Shaping a nanobody against a RelE/ParE toxin

A phenylalanine sits midway along a helical stretch of a Brevundimonas type II toxin-antitoxin system toxin, a member of the RelE/ParE family. Its ring is flanked by small and polar side chains, and this is the surface our nanobody faces. All structures and outcomes here are model predictions, not experimental measurements.

The target: MNIVSIKNKAVQALFDGADPAKVKGLAPAVAKKIHQQMSFLEAADTIKKVADSFANWKVHELTPRYPGKWSLTVTGNWRLTFYLDKATGEITDMDYEDYH

The starting nanobody: QVQLVESGGGPVEAGGSLRLSCAASGRTSGIKIMAWFRQAPGKEREFLSVLYFDGDFTSIADSVKGRFTMSRDPAKITVYLQMNGLKPEDTAVYYCAAVDYYPLGGKYGGDVYDDWGQGTQVTVSS

Structure prediction before any mutation:
């Protein structure tokens, strides 16, 4: 799938090649996890393939409130979220959010 | 400090099959992904497939989808490329590559891979 836009500045810095150990606003372990998740999202043809490969990421669509928005567990209550166009494989508005 | 050795190449008739192997040795514990590339004479290196060891995930280039599949040995750092329905245009040197991090924005480009094998020749006769 193709990551087109990122809302979160720390996640954008990781995507642009920042060292996960040095990203302001993210603990090193969290930054490494988000980096891994972005790499797999780019490598996978479908979101189902990501879900099937990593059950512990609890990949799911945030229906009914946010149709087309998806969530991956990063740590605790924190999520990597994004909108996915299944027809194009485009990922937009990627964010790192606290869900309680 | 990773050594990659490809094997299983050779001559094959059109329509035939080959299985390539790539064995990793040395400091292999950090390897995150391995990939297959090929280079035909006078052409640029072409990405074929990638395997992510975490999640046992594979992706394959559209140009060979349905004919080639990538897999791995469950017990060791060794990957395979099963090539079916071979054509004369598949004639190339086939390379294995590895990297110890998760690449972004360029997993199809050879520039992201730090370790390369010496290659194995595949020659498909008509």

Both chains are numbered sequentially, with no antibody scheme. The phenylalanine is the target's F40. The binder's CDR2 loop lies over it and the neighboring A43, while CDR3 follows the helix from H35 to E42. Each round changes the best design so far, called the reference, and every change is to the binder.

What happens with D54L/G106I? The design ranks better and becomes the reference. In CDR2, D54 hydrogen-bonds to the target's Q36 and touches its F54. Leucine gives up that bond but rests against both target rings, F40 and F54, which plausibly suit a greasy side chain more than a charged one. In CDR3, I106 just brushes the target's E42, where glycine had no steady contact. Neither change is tested alone, so the credit cannot be divided.

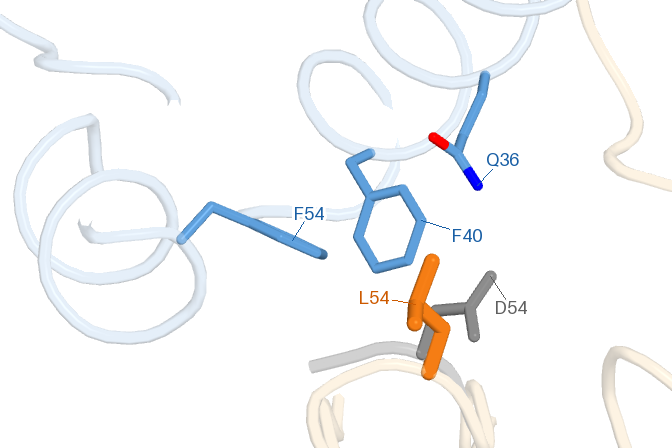
D54L beside target residues Q36, F40 and F54, with the old side chain in gray, the new one in orange and the target in blue. Each close-up shows one of several predicted models, with close polar atoms joined by dashes; the text counts only contacts that most of the models share.

How does Y52F in CDR2 fare? It ranks about the same, and the reference stands. Removing the hydroxyl costs a hydrogen bond to the target's S39, but the ring still lies against S39, F40 and A43. The bond appears dispensable.

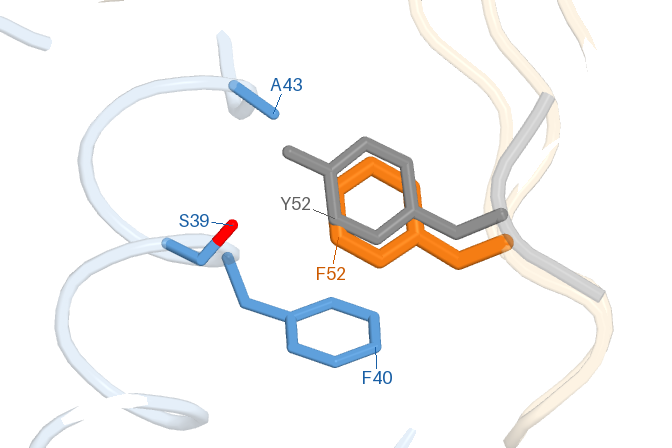
Y52F with target residues S39, F40 and A43.

What does G105R do in CDR3? The ranking hardly moves, so it is not kept. Arginine preserves the backbone hydrogen bond to the target's E42, and it also reaches the target's F15, touching it and bonding to its backbone. The extra contacts bring no evident gain.

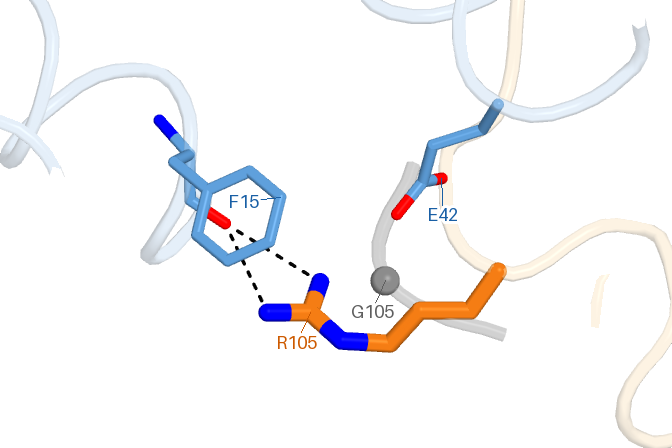
G105R with target residues F15 and E42.

And F57Y in CDR2? This ranks far worse. F57 nestles among the target's F40, A43, A44 and K49, whereas the tyrosine variant cannot be placed reliably on the target. One likely reading is that this largely nonpolar niche has neither room nor a partner for a hydroxyl.

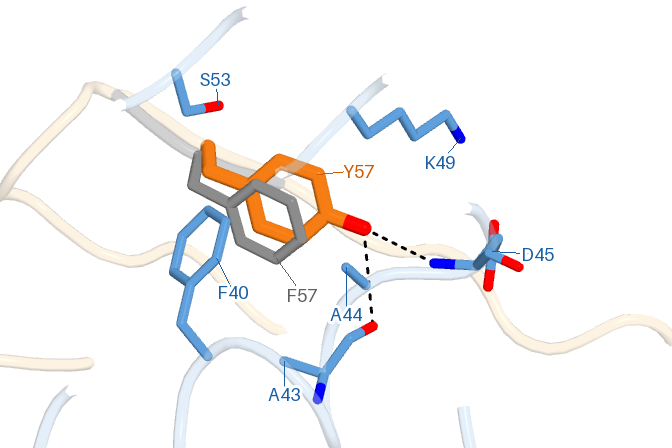
F57Y with target residues including F40, A43, A44 and K49.

What comes of Y52L/S59L/L104D? The trio ranks far worse, and the model finds no convincing binding arrangement. It removes the ring at 52, the serine in CDR2 that hydrogen-bonds to the backbone of the target's A43, and the CDR3 leucine lying against the target's H35, M38 and S39. Putting a charge beside methionine could be costly, but any of the three may contribute.

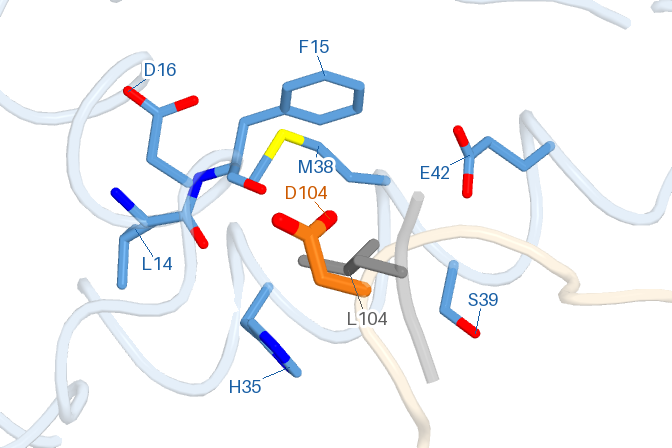
L104D, laid onto the earlier design's pose, with target residues including F15, H35, M38 and S39.

How about Y52F/Y101R/G105R? Together they rank better, and all three enter the reference. F52 keeps the ring contacts with the target's S39, F40 and A43, again without the hydrogen bond. R105 holds only the backbone bond to E42, and position 101 in CDR3 has no lasting target contact before or after. Since the other two changes were neutral alone, Y101R or the combination may be responsible, though the contacts do not show how.

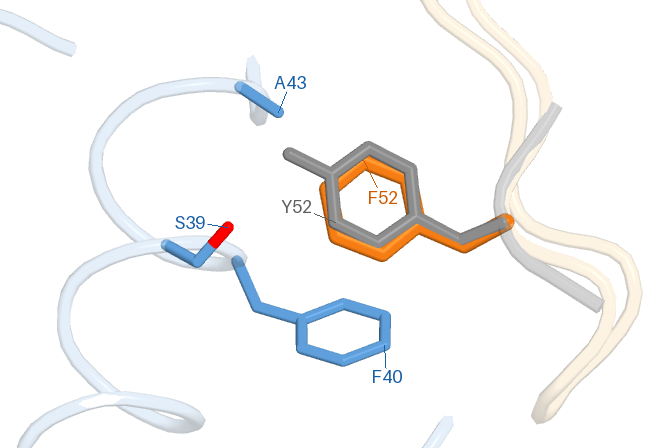
Y52F with target residues S39, F40 and A43.

Where does T58K/S59D in CDR2 land? It ranks worse. The backbone hydrogen bond from T58 to the target's K49 fades to a glancing contact. D59 gains a salt bridge with K49, but loses serine's bond to the A43 backbone and sits near the like-charged D45 of the target. The binder's L54 also slips off F40. The salt bridge seems too little to cover these costs.

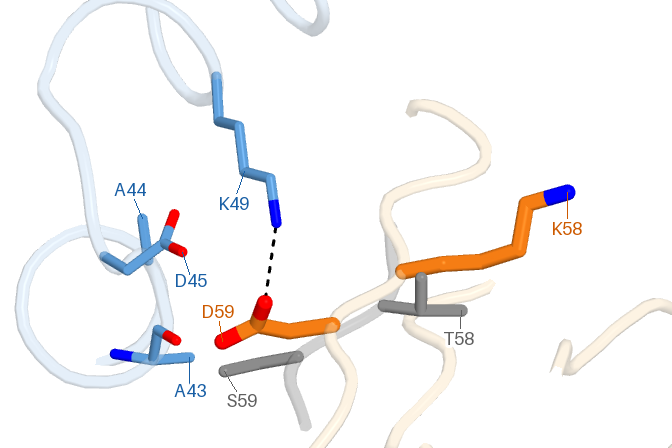
T58K and S59D with target residues A43, A44, D45 and K49.

What is the effect of F57A/L104D/K107R? The result ranks far worse, with no dependable placement. Alanine strips the ring from the niche by the target's F40 and A44, aspartate replaces a leucine touching F15, M38 and S39, and arginine replaces a CDR3 lysine resting on A43. Losing two hydrophobic side chains is a plausible cause, although their effects cannot be separated.

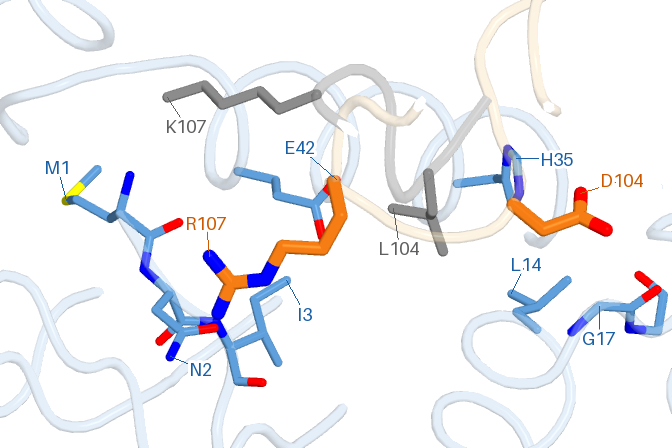
L104D and K107R, laid onto the earlier design's pose, with target residues including L14, H35 and E42.

What about G55N in CDR2? It ranks better and is carried forward. Glycine only grazes the target's S53, while asparagine hydrogen-bonds to that residue's backbone. The binder's K107 loses its hold on A43, yet the design still gains. With just one change in play, the new bond at the edge of the site is the likeliest explanation.

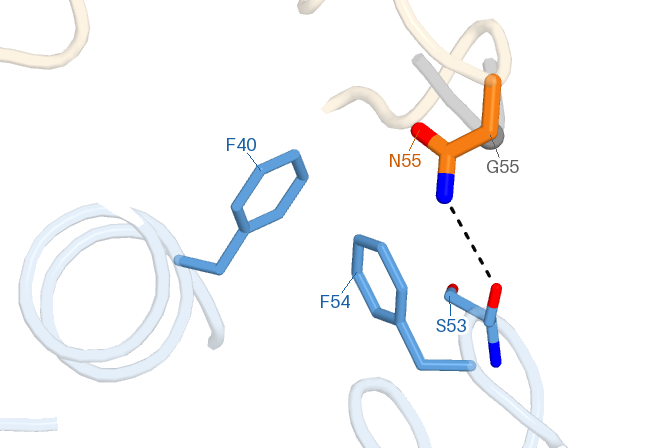
G55N with target residues F40, S53 and F54.

How does F52S/S59L compare? It ranks far worse. Of the ring's three target partners, S39, F40 and A43, serine retains only F40. L59 touches A43 but no longer bonds to its backbone, and L54 loses F40. New contacts from N55 to the target's F54 and from K107 to the A43 backbone apparently cannot offset the thinner packing and lost bond.

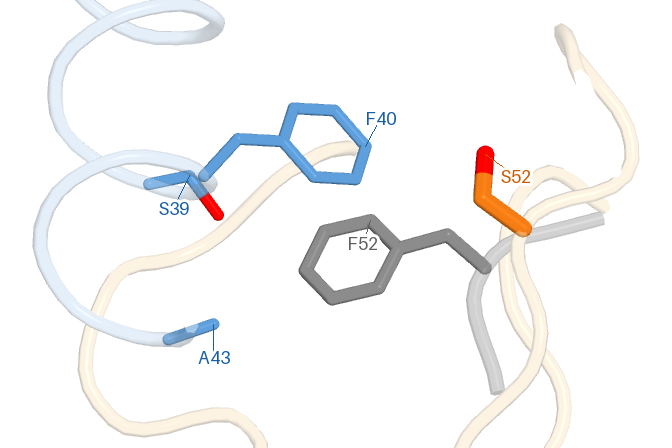
F52S with target residues S39, F40 and A43.

What follows from F52W/Y102R? This pair ranks far worse, and its position on the target is uncertain. Besides enlarging the ring at 52, it replaces a well-connected CDR3 tyrosine. Y102 hydrogen-bonds to the target's Q36, leans on Q36 and F40, and binds H35 through its own backbone. A flexible, charged arginine may be a poor substitute, but this round cannot assign blame.

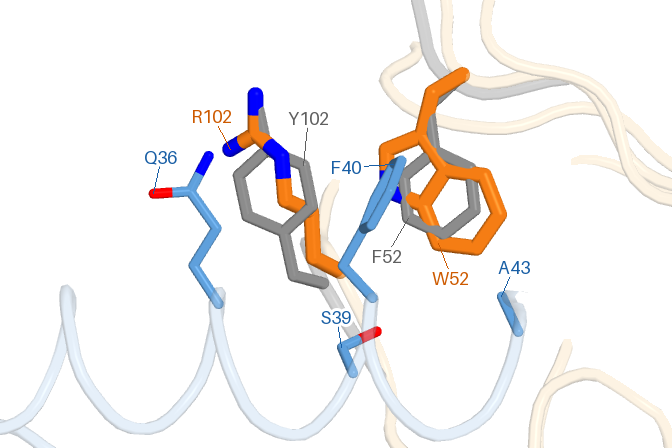
Y102R and F52W with target residues Q36, S39, F40 and A43.

What does D100E in CDR3 bring? The design ranks level with the reference, which stays. Neither acid makes steady contact with the target, consistent with a little extra length making no difference.

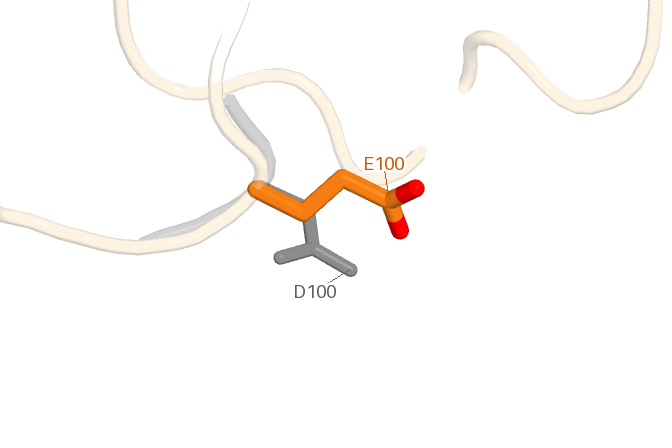
D100E, with no target residue close enough to draw.

And G109P/V112G, also in CDR3? Again the ranking is about the same, and nothing is kept. Both positions lack stable target contacts before and after, and the loop seems to tolerate this shift in flexibility.

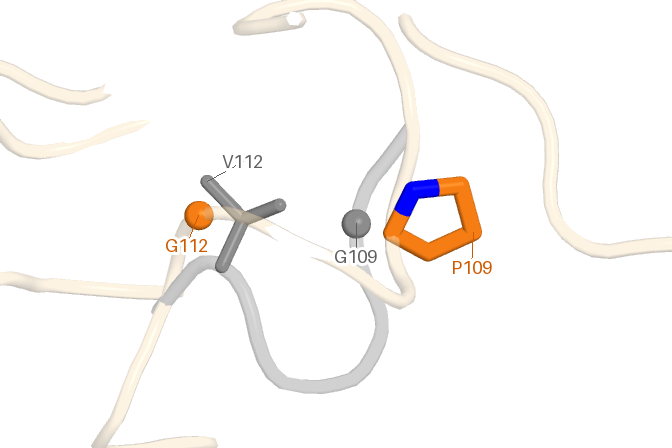
G109P and V112G, with no target residue close enough to draw.

How do D100E/G109P behave together? They rank worse, although each appeared in a neutral round. Neither engages the target, so the contacts leave the drop unexplained.

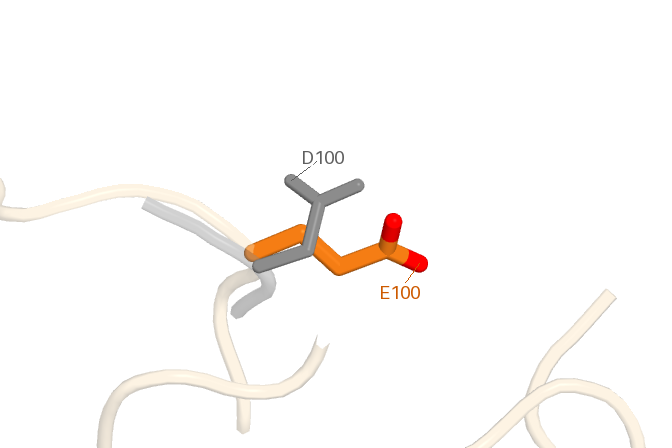
D100E, with no target residue close enough to draw.

What does F52W do alone? It ranks far worse. Tryptophan keeps the target's S39, F40 and A43 and adds F54, while the binder's L104 gains contact with S39. However, L54 and Y102 both lose F40, and T58 loses its backbone bond to K49. The larger ring probably displaces its neighbors, which could also account for the F52W/Y102R result.

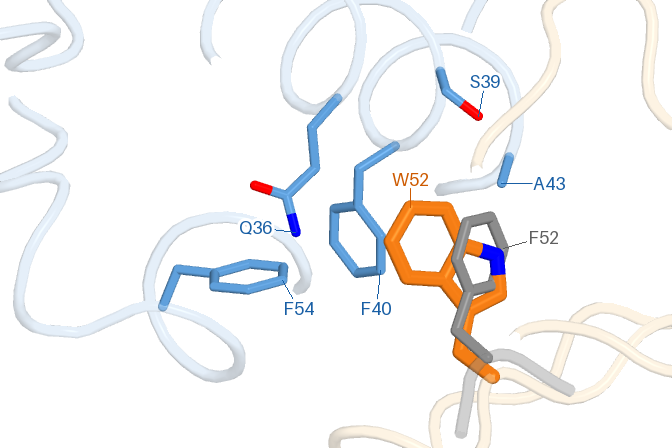
F52W with target residues including S39, F40, A43 and F54.

How does L54T/F57W/K107R turn out? It ranks far worse and yields no trustworthy pose. Threonine puts a smaller, polar group where leucine meets the target's F40 and F54, and tryptophan adds bulk to the niche by A43, A44 and K49. The replaced K107 only skims E42 and A43, so the CDR2 changes are the stronger suspects, though neither is isolated.

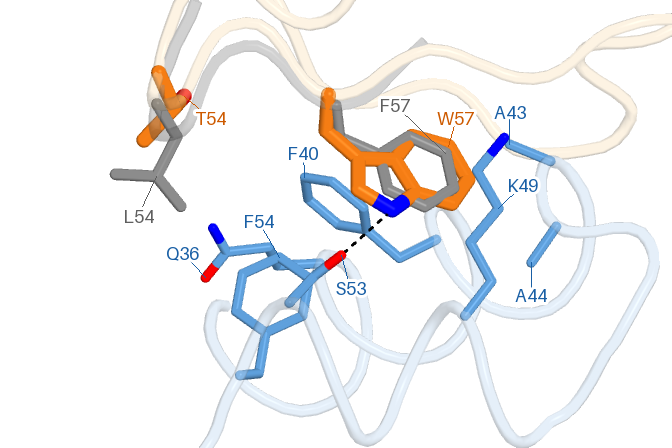
F57W and L54T with target residues including F40, A43, K49 and F54.

The best design overall is the one from the G55N round, carrying Y52F/D54L/G55N/Y101R/G105R/G106I. It ranks far better than the start, and its predicted interface is moderately confident.

Its sequence: QVQLVESGGGPVEAGGSLRLSCAASGRTSGIKIMAWFRQAPGKEREFLSVLFFLNDFTSIADSVKGRFTMSRDPAKITVYLQMNGLKPEDTAVYYCAAVDRYPLRIKYGGDVYDDWGQGTQVTVSS

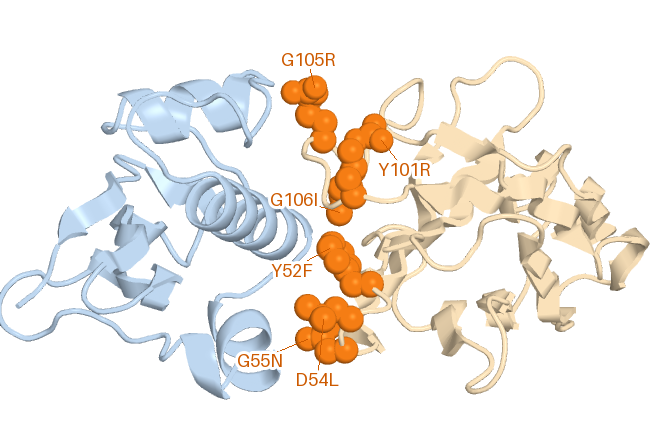
The whole final complex, with the target in pale blue, the binder in pale orange and the side chains that differ from the start as orange spheres.

For this target, the predictions favor a close-fitting hydrophobic cluster around its F40. On the binder, that means phenylalanine or tyrosine at 52, phenylalanine at 57 and probably leucine at 54. The best design also keeps Y102 against the target's Q36 and F40, and L104 against F15, H35 and M38, though neither is tested alone.

Around that cluster, the predictions favor modest polar side chains that bond to the target's backbone, namely N55 to S53 and S59 to A43. The binder's own backbone supplies bonds from 58, 102, 103 and 105 to the target's K49, H35, S39 and E42, and framework K65 forms a salt bridge with the target's D45.

The predictions most clearly disfavor tryptophan at 52 and tyrosine at 57. With less certainty, since these come in combinations, they also argue against shrinking either ring, putting tryptophan at 57, placing aspartate at 59 or 104, and putting leucine at 59. An added contact is worth little here if it costs the binder its fit around the target's F40.